# Substitutions in an antibody Fv against human neudesin

The target is the cytochrome b5 heme-binding domain of human neudesin.

Target sequence: VRLFTEEELARYGGEEEDQPIYLAVKGVVFDVTSGKEFYGRGAPYNALTGKDSTRGVAKMSLDPADLTHDTTGLTAKELEALDEVF

Starting Fv, numbered sequentially along each chain: VH: QVQLVQSGAEVKKPGASVKVSCKASGYSLTSRRINWVRQAPGQGLEWMGDINPKSGSTQYDKKFQGRVTMTRDTSISTAYMELSRLRSDDTAVYYCARYVFDLFVLYYKMVWGQGTTVTVSS VL: DIQMTQSPSFLSASVGDRVTITCRASQGGDIRIAWYQQKPEKAPKRLIYAAIMRDSGVPSRFSGSGSGTEFTLTISSLQPEDFATYYCQQDSGDIWTFGQGTKLEIK

The two are predicted to dock like this:
Amino acid sequence: VRLFTEEELARYGGEEEDQPIYLAVKGVVFDVTSGKEFYGRGAPYNALTGKDSTRGVAKMSLDPADLTHDTTGLTAKELEALDEVF
Amino acid sequence: QVQLVQSGAEVKKPGASVKVSCKASGYSLTSRRINWVRQAPGQGLEWMGDINPKSGSTQYDKKFQGRVTMTRDTSISTAYMELSRLRSDDTAVYYCARYVFDLFVLYYKMVWGQGTTVTVSS
Amino acid sequence: DIQMTQSPSFLSASVGDRVTITCRASQGGDIRIAWYQQKPEKAPKRLIYAAIMRDSGVPSRFSGSGSGTEFTLTISSLQPEDFATYYCQQDSGDIWTFGQGTKLEIK
Repeated sequence: VRLFTEEELARYGGEEEDQPIYLAVKGVVFDVTSGKEFYGRGAPYNALTGKDSTRGVAKMSLDPADLTHDTTGLTAKELEALDEVF
Repeated sequence: QVQLVQSGAEVKKPGASVKVSCKASGYSLTSRRINWVRQAPGQGLEWMGDINPKSGSTQYDKKFQGRVTMTRDTSISTAYMELSRLRSDDTAVYYCARYVFDLFVLYYKMVWGQGTTVTVSS
Repeated sequence: DIQMTQSPSFLSASVGDRVTITCRASQGGDIRIAWYQQKPEKAPKRLIYAAIMRDSGVPSRFSGSGSGTEFTLTISSLQPEDFATYYCQQDSGDIWTFGQGTKLEIK
């Protein structure tokens, strides 16, 4: 099991073609490199990469305030959305 | 290929009930909610409620509270919407809809059933 | 409850035109907007979610924008297959609310 610091994870935000693309949900890092159509540089979901984006995933939000691990105030339906990730 | 397949058209008299089914094919049911939406002829889309297929938990729009019941049978991957005490203004096409989770991407696609026409007439 | 008000309710345009449909929410905050296209006797098809995200397979001439209480769907160059009714929808994570629809017809 490889552990990533916040700083380490940030390196994998899709800026470099020769690097894998990672994002974290509930502290678990996912390799989304084969989804670069969605997560790569300039792609629709790129803002979620390189960080723990639990809140953004749960809310389906790219708002800068939602690009965080913080689940405070999420509705039951938003928390349910996270169930399928695991 | 992921699909939601609904039961066939129904003709009902006022006061009766109708139960529309929505079968998921191409994947098993998950915890993602199945939503029900209706559309009267020439009118807009109207959300009726949803159900979590794993837990059975439901939520109904206040307009339908007391007349609608949403259920599911996970063994056959099917959700149901039952509307009781039908009136002529319940004549509509009834749709089910849900998100389809891409295994690799966190979610991706909204899938709608083909619709079920319910006609309420004397 | 958040209400969604679309404008215009009806729009007549020609192939090649740029059109804009606006949707206003009755209150702001954490609002997730989707846009749907519906053709006669067909189920709605989602075009845009999260206000700006194009669904898979949706042509790039469709774009969404807006924040707060005002949201816009833009079709940059109308094609014959784009004549349909369009709905905005909010999904606050709790309930769905649809706008009343905008019927886009050929001039």

Every structure and every change in binding described here comes from computation, not measurement.

Round 1. Is the interaction with the target likely to be reinforced by heavy-chain R32P? No, it is predicted to be undermined. Proline removes a positive charge from CDR-H1 and restricts its backbone, but neither this variant nor the starting design can be placed reliably on the target, so contacts cannot explain the loss. The starting design stays.

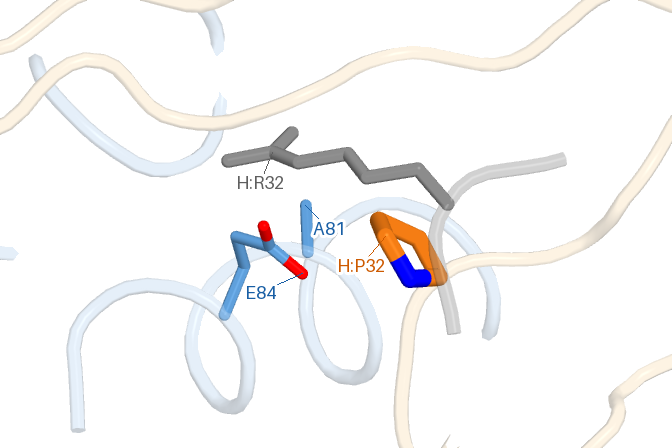
Heavy-chain R32P near target Ala81 and Glu84, with the old side chain gray, the new one orange and target residues blue. Throughout, dashed lines are the polar contacts of just the one model drawn; the text counts only contacts that most of the models share.

Round 2. What happens to binding with light-chain G93H? Predicted binding is roughly unchanged. A flexible CDR-L3 glycine gives way to a polar ring, but the antibody's position on the target remains uncertain. The substitution is not kept.

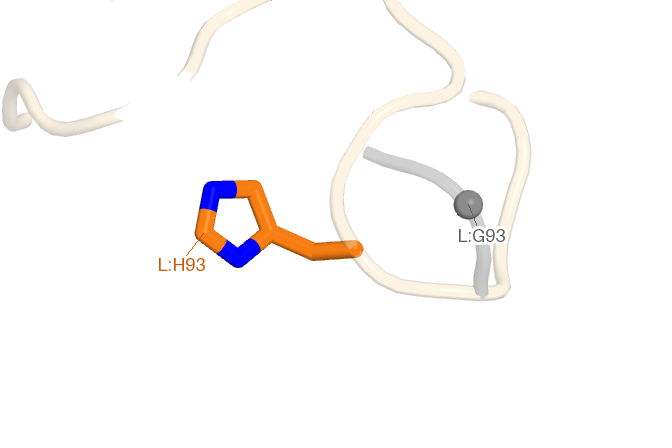
Light-chain G93H, with the old binder laid onto the new pose and no target residue close enough to draw.

Round 3. How would you characterise the impact of heavy-chain R33N and light-chain G93F on the bound state? It is predicted to be destabilised. CDR-H1 loses a charge while CDR-L3 gains a bulky aromatic group. Without a dependable pose, neither can be tied to the loss, and both are dropped.

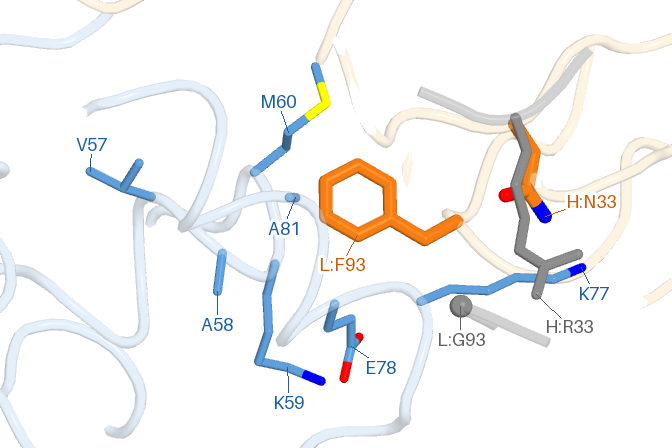
Light-chain G93F and heavy-chain R33N, with target residues including Val57, Met60, Lys77 and Glu78.

Round 4. Are heavy-chain F101S and light-chain G93E likely to reinforce the interaction? No, the prediction leaves it much as it is. CDR-H3 trades a ring for a small hydroxyl side chain, and CDR-L3 gains an acid. With no defined interface, this says little about what either position needs. Neither is kept.

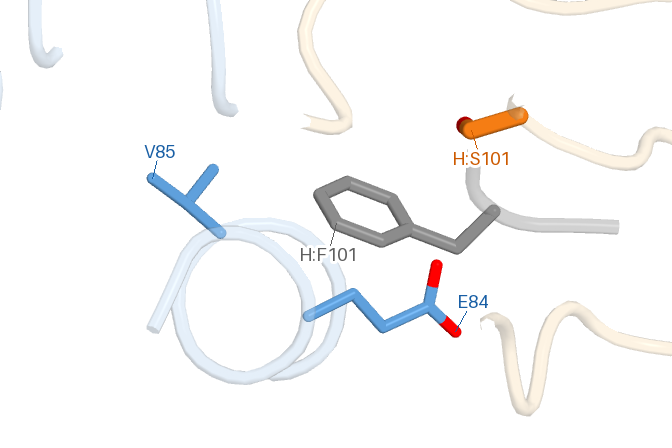
Heavy-chain F101S with target Glu84 and Val85.

Round 5. What happens if we go with heavy-chain N52R and Y107I plus light-chain Y49V? Predicted binding gets weaker. CDR-H2 gains a positive charge, while tyrosines in CDR-H3 and the light-chain framework become smaller, branched hydrophobic residues. The pose is still unresolved and the effects cannot be separated. All are discarded.

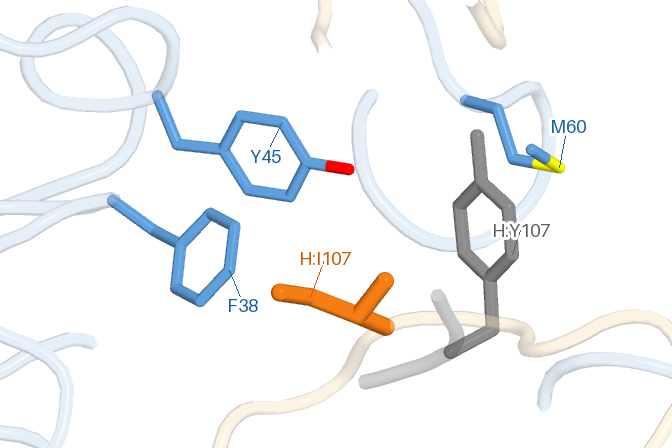
Heavy-chain Y107I with target Phe38, Tyr45 and Met60.

Round 6. How does light-chain D30W affect the bound state? Its computed stability is essentially unaltered. Exchanging a small CDR-L1 acid for a large indole is a drastic chemical change, yet it brings no settled binding mode. The starting design remains the best design so far.

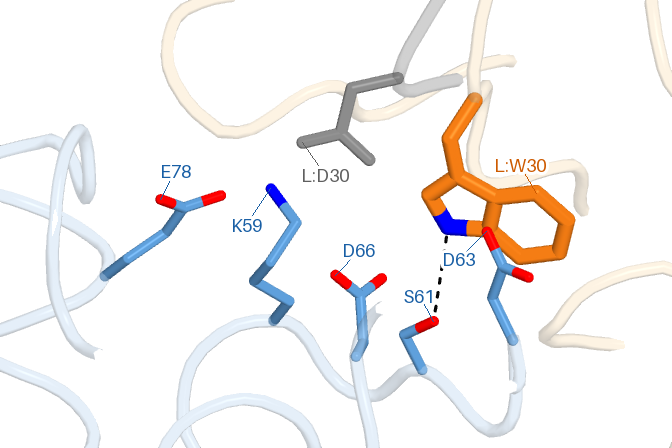
Light-chain D30W with target residues including Lys59, Asp63 and Glu78.

Round 7. Is the interaction likely to be reinforced by heavy-chain V100I and F104Y? No, it is expected to stay about the same. These conservative CDR-H3 substitutions add a carbon and a hydroxyl respectively, and there are still no trustworthy contacts to compare. Neither is carried forward.

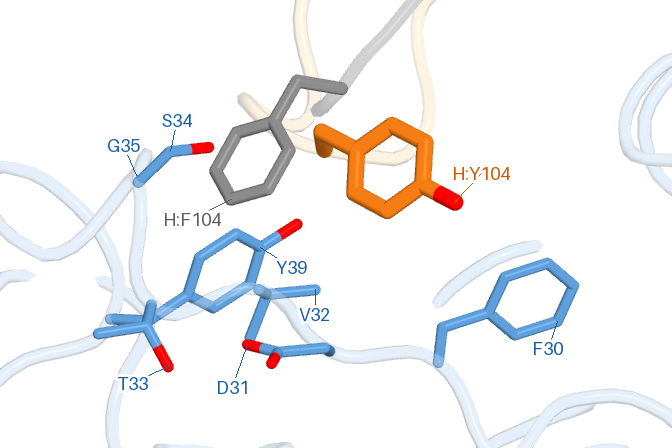
Heavy-chain F104Y with target residues including Phe30, Asp31, Val32 and Tyr39.

Round 8. What does heavy-chain V105T do to binding? It gets slightly weaker in the prediction. Threonine keeps valine's branched shape but makes this CDR-H3 position more polar. The docking is too uncertain to show why that matters, and valine stays.

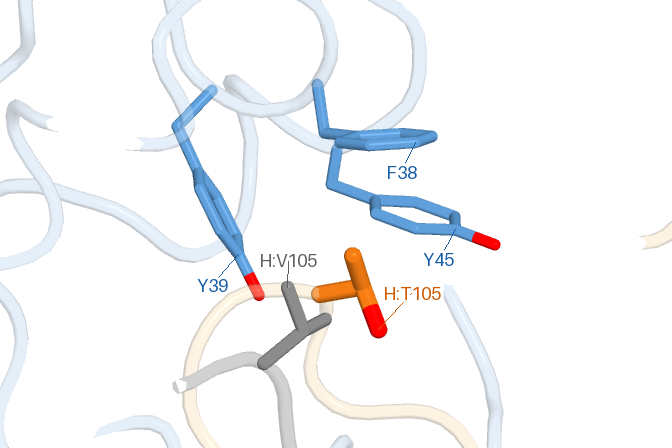
Heavy-chain V105T with target Phe38, Tyr39 and Tyr45.

Round 9. What is the impact of heavy-chain Q59M, F104N and Y108L on the bound state? It is predicted to be about as stable as before. A CDR-H2 amide becomes hydrophobic and CDR-H3 sheds aromatic bulk, with no clear placement emerging. The set is dropped.

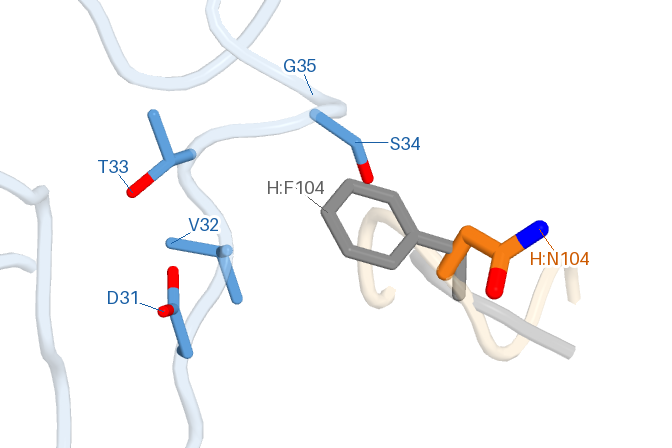
Heavy-chain F104N with the target stretch from Asp31 to Gly35.

Round 10. Are heavy-chain L106D and Y108W likely to reinforce the interaction? Yes, the predicted gain is large, and the antibody now takes a well-defined pose. In CDR-H3, heavy-chain Asp106 lies against target Phe38 and hydrogen-bonds to target Tyr45. Heavy-chain Trp108 nestles among target Tyr45, Val57, Met60 and Leu62. A carboxylate can accept a bond from a tyrosine hydroxyl, as leucine's side chain cannot, and an indole offers more nonpolar surface than tyrosine. Together they plausibly anchor the loop, though this round cannot divide the credit. Both enter the best design so far.

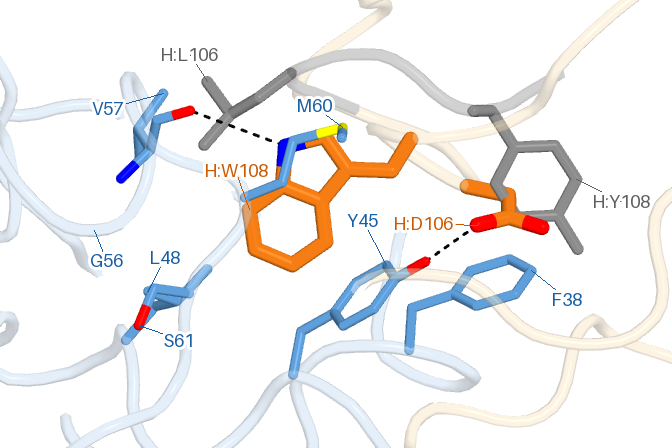
Heavy-chain Y108W and L106D with target residues including Phe38, Tyr45, Val57 and Met60.

Round 11. What happens to binding with heavy-chain I34M and F104E plus light-chain D94G? It is predicted to weaken. Heavy-chain Phe104 in CDR-H3 rests on target Val32, whereas glutamate only grazes target Asp31, Ser34 and Gly35. Losing nonpolar contact while bringing an acid near another acid may be the cost. Heavy-chain position 34 makes no lasting target contact either way, and light-chain position 94 still just brushes target Lys77. Contacts around target Glu84 also shift, so blame is uncertain. None is kept.

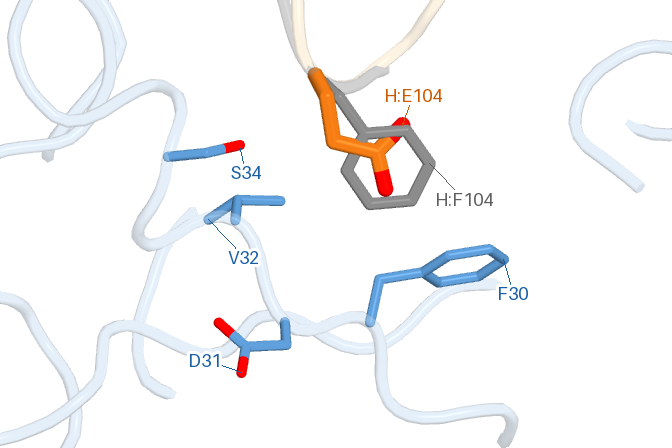
Heavy-chain F104E with target Phe30, Asp31, Val32 and Ser34.

Round 12. How would you characterise the effect of heavy-chain N52R alone on the bound state? It is slightly stabilised in the model. The CDR-H2 asparagine scarcely reaches target Glu80, while the longer, positive arginine lies along it and forms salt bridges with target Glu80 and Glu84, a helical turn apart. Heavy-chain Trp108 also picks up target Leu48. The gain may be small because hydrogen bonds are lost, from heavy-chain Ser31 to target Glu84 and from light-chain Arg32 to the backbone of target Lys59. The substitution is carried forward.

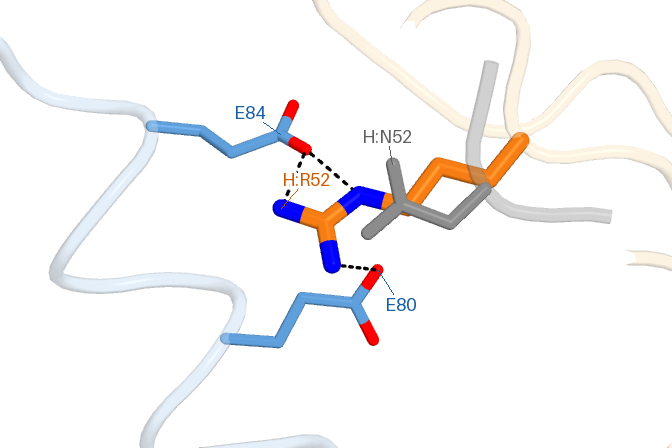
Heavy-chain N52R with target Glu80 and Glu84.

Round 13. Is the interaction likely to be reinforced by heavy-chain R33Y and light-chain I31K? No, it is expected to be undermined. Heavy-chain Arg33 in CDR-H1 forms a salt bridge with target Glu80. Tyrosine leans on target Lys77 and Glu80, hydrogen-bonds to the latter, and bonds through its backbone to target Glu84, but supplies no charge. The salt bridge from heavy-chain Arg32 to target Glu84 also goes, as does contact between light-chain Tyr49 and target Met60, although new bridges reach target Lys77 and Asp83. Light-chain position 31 stays off the target, making the lost arginine the likelier cause. Both are dropped.

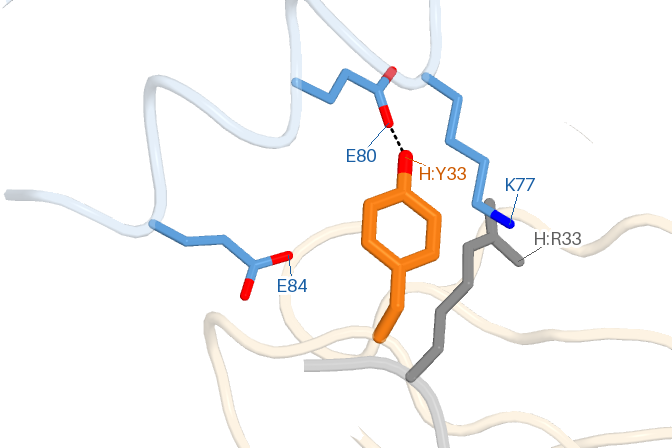
Heavy-chain R33Y with target Lys77, Glu80 and Glu84.

Round 14. What happens if we go with heavy-chain R52W and V105M? Computed binding gets weaker. Tryptophan covers target Glu80 and Glu84 but cannot pair with their charges as arginine does. Heavy-chain position 105 only skims target Phe38, Tyr39 and Tyr45 with either side chain. The lost salt bridges are therefore the more plausible explanation, even though heavy-chain Ser31 regains a hydrogen bond to target Glu84. Neither substitution is kept.

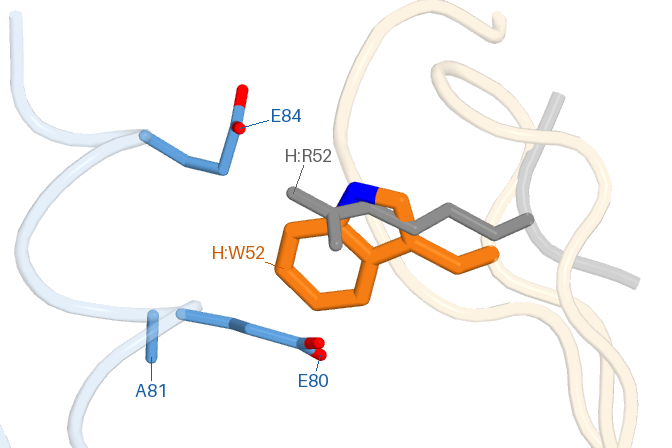
Heavy-chain R52W with target Glu80, Ala81 and Glu84.

Round 15. How do heavy-chain D106Y and light-chain M53I affect the bound state? It is predicted to be greatly destabilised. Heavy-chain Tyr106 still meets target Phe38 but lacks aspartate's hydrogen bond to target Tyr45. Its neighbours suffer too: heavy-chain Trp108 loses target Tyr45 and Leu48, and heavy-chain Phe104 loses target Val32. In CDR-L2, light-chain position 53 sits against target Leu62 either way. This suggests that the small acid helps seat CDR-H3, though the round does not isolate it. Both are discarded.

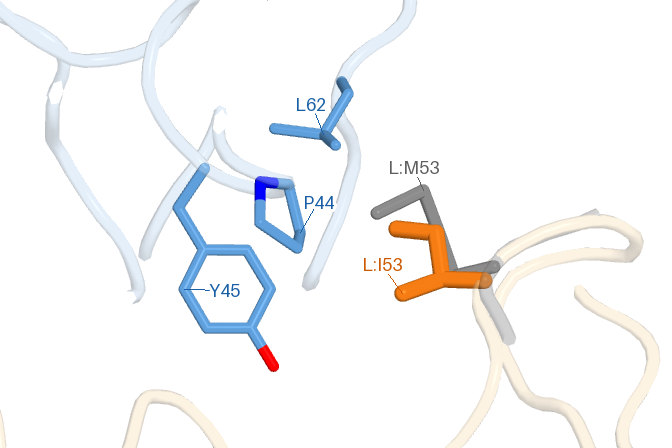
Light-chain M53I with target Pro44, Tyr45 and Leu62.

Round 16. Are heavy-chain R52N and V105T likely to reinforce the interaction? No, it is predicted to be left roughly as is. Asparagine replaces arginine's salt bridges with a hydrogen bond to target Glu80, and threonine stays at the fringe of target Phe38, Tyr39 and Tyr45. Some CDR-H3 packing is lost, but heavy-chain Ser31 bonds to target Glu84 and heavy-chain Asp50 pairs with target Lys77. These may offset an arginine advantage that is only slight in this design. The best design so far is unchanged.

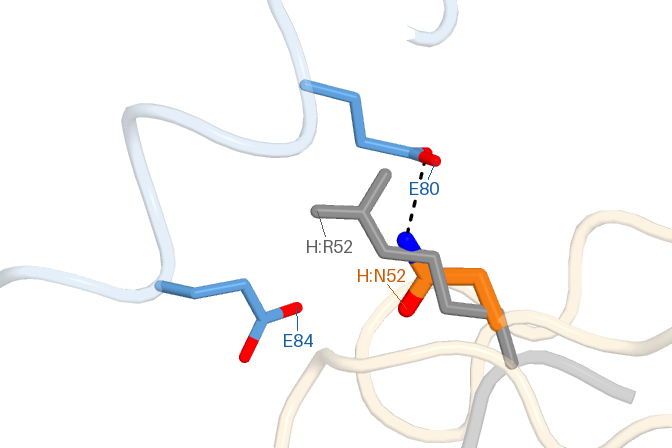
Heavy-chain R52N with target Glu80 and Glu84.

Round 17. What happens to binding with heavy-chain S31G and Y107L plus light-chain D30E? Predicted binding improves greatly. Heavy-chain Ser31 hardly touches target Glu84, whereas glycine hydrogen-bonds to it through the backbone, perhaps helped by its conformational freedom. Heavy-chain Leu107 keeps tyrosine's contact with target Val57 and adds target Tyr45, suggesting a better fit to this nonpolar patch. Light-chain Glu30 preserves the salt bridge to target Lys59. Elsewhere, heavy-chain Arg32 loses its bridge to target Glu84, and heavy-chain Asp50 gains one to target Lys77, as it also does in rounds that bring no benefit. No single substitution can claim the gain, and all three are carried forward.

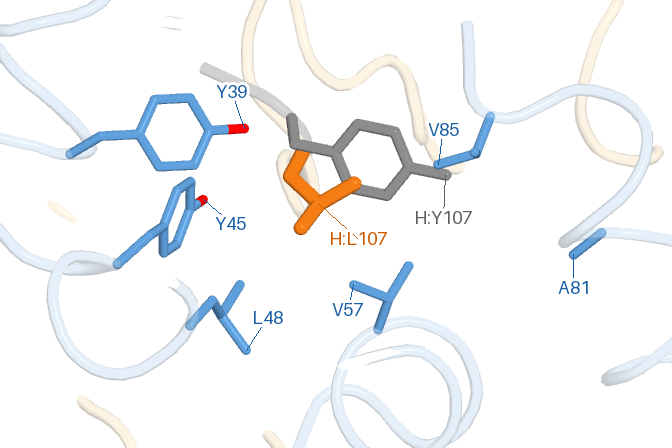
Heavy-chain Y107L with target residues including Tyr39, Tyr45, Leu48 and Val57.

Round 18. What impact does heavy-chain R52N alone now have on the bound state? The modelled complex is destabilised. Salt bridges to target Glu80 and Glu84 again give way to a hydrogen bond to Glu80. This time, heavy-chain Gly31 and Leu103 lose backbone bonds to target Glu84 and Val85 respectively, and heavy-chain Phe101 leaves target Ala81. New polar contacts, including a bridge from heavy-chain Arg98 to target Glu84, apparently do not compensate. Comparison with round 16 suggests that arginine's value depends on the surrounding sequence. It stays.

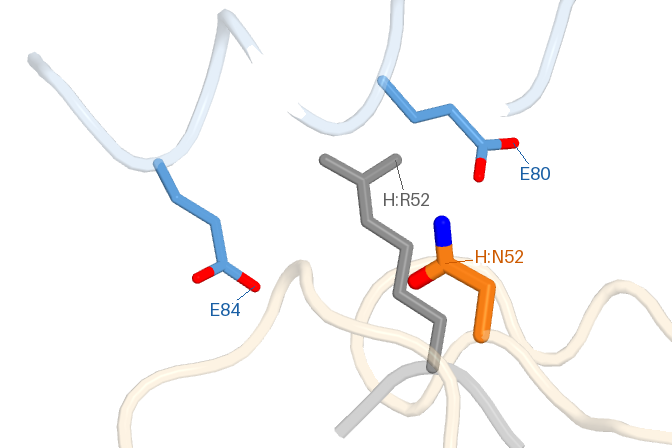
Heavy-chain R52N beside target Glu80 and Glu84.

Round 19. Is the interaction likely to be reinforced by heavy-chain G31N, R52H and F101Y? No, it is expected to remain about the same. Heavy-chain His52 gives up the salt bridges and only brushes target Glu80. Heavy-chain Asn31, however, rests on target Glu84 and bonds to its backbone. Heavy-chain Tyr101 keeps target Ala81, trading phenylalanine's packing with target Val57, Ala58 and Val85 for contact with target Met60 and a hydrogen bond to the Ala58 backbone. Heavy-chain Lys54 also pairs with target Glu84, so gains and losses may cancel. The set is not kept.

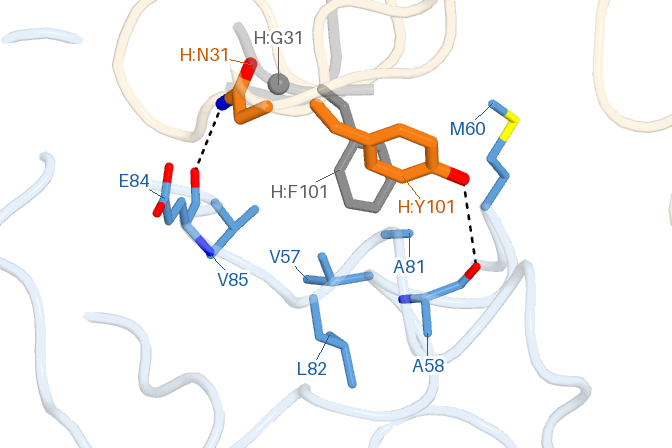
Heavy-chain F101Y and G31N with target residues including Ala58, Met60, Ala81 and Glu84.

The best design overall comes from round 17 and is predicted to bind far better than the start. It carries heavy-chain S31G, N52R, L106D, Y107L and Y108W, with light-chain D30E.

Final sequence: VH: QVQLVQSGAEVKKPGASVKVSCKASGYSLTGRRINWVRQAPGQGLEWMGDIRPKSGSTQYDKKFQGRVTMTRDTSISTAYMELSRLRSDDTAVYYCARYVFDLFVDLWKMVWGQGTTVTVSS VL: DIQMTQSPSFLSASVGDRVTITCRASQGGEIRIAWYQQKPEKAPKRLIYAAIMRDSGVPSRFSGSGSGTEFTLTISSLQPEDFATYYCQQDSGDIWTFGQGTKLEIK

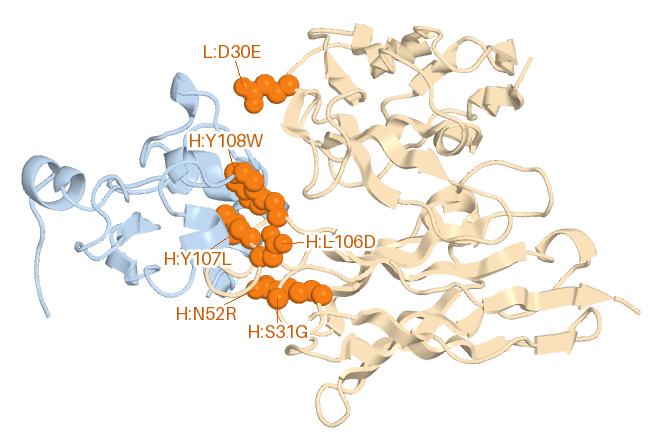
The whole final complex, with the target pale blue, the binder pale orange and side chains that differ from the start as orange spheres.

For this target, the predictions favour a largely hydrophobic CDR-H3 with a small polar anchor. Heavy-chain Trp108 spreads across target Tyr45, Leu48, Val57 and Met60 through Leu62. Beside it, the preferred combination has a compact nonpolar heavy-chain Leu107 and an acidic heavy-chain Asp106 bonded to target Tyr45. Heavy-chain Phe101, Leu103 and Phe104 extend the nonpolar contact to target Leu23, Val25, Phe30, Ala81 and Val85.

Around that core, the predictions favour complementary charges: heavy-chain Arg33 and Arg52 at the acidic helix bearing target Glu80 and Glu84, heavy-chain Asp50 at target Lys77, light-chain Arg32 at target Glu78, and an acid at light-chain position 30 for target Lys59. Heavy-chain Gly31 adds a backbone bond to target Glu84.

They disfavour designs with large aromatics at heavy-chain positions 33, 52 or 106, or an acid at heavy-chain position 104. Most of these preferences are inferred from grouped substitutions, and arginine at heavy-chain position 52 has the most direct support.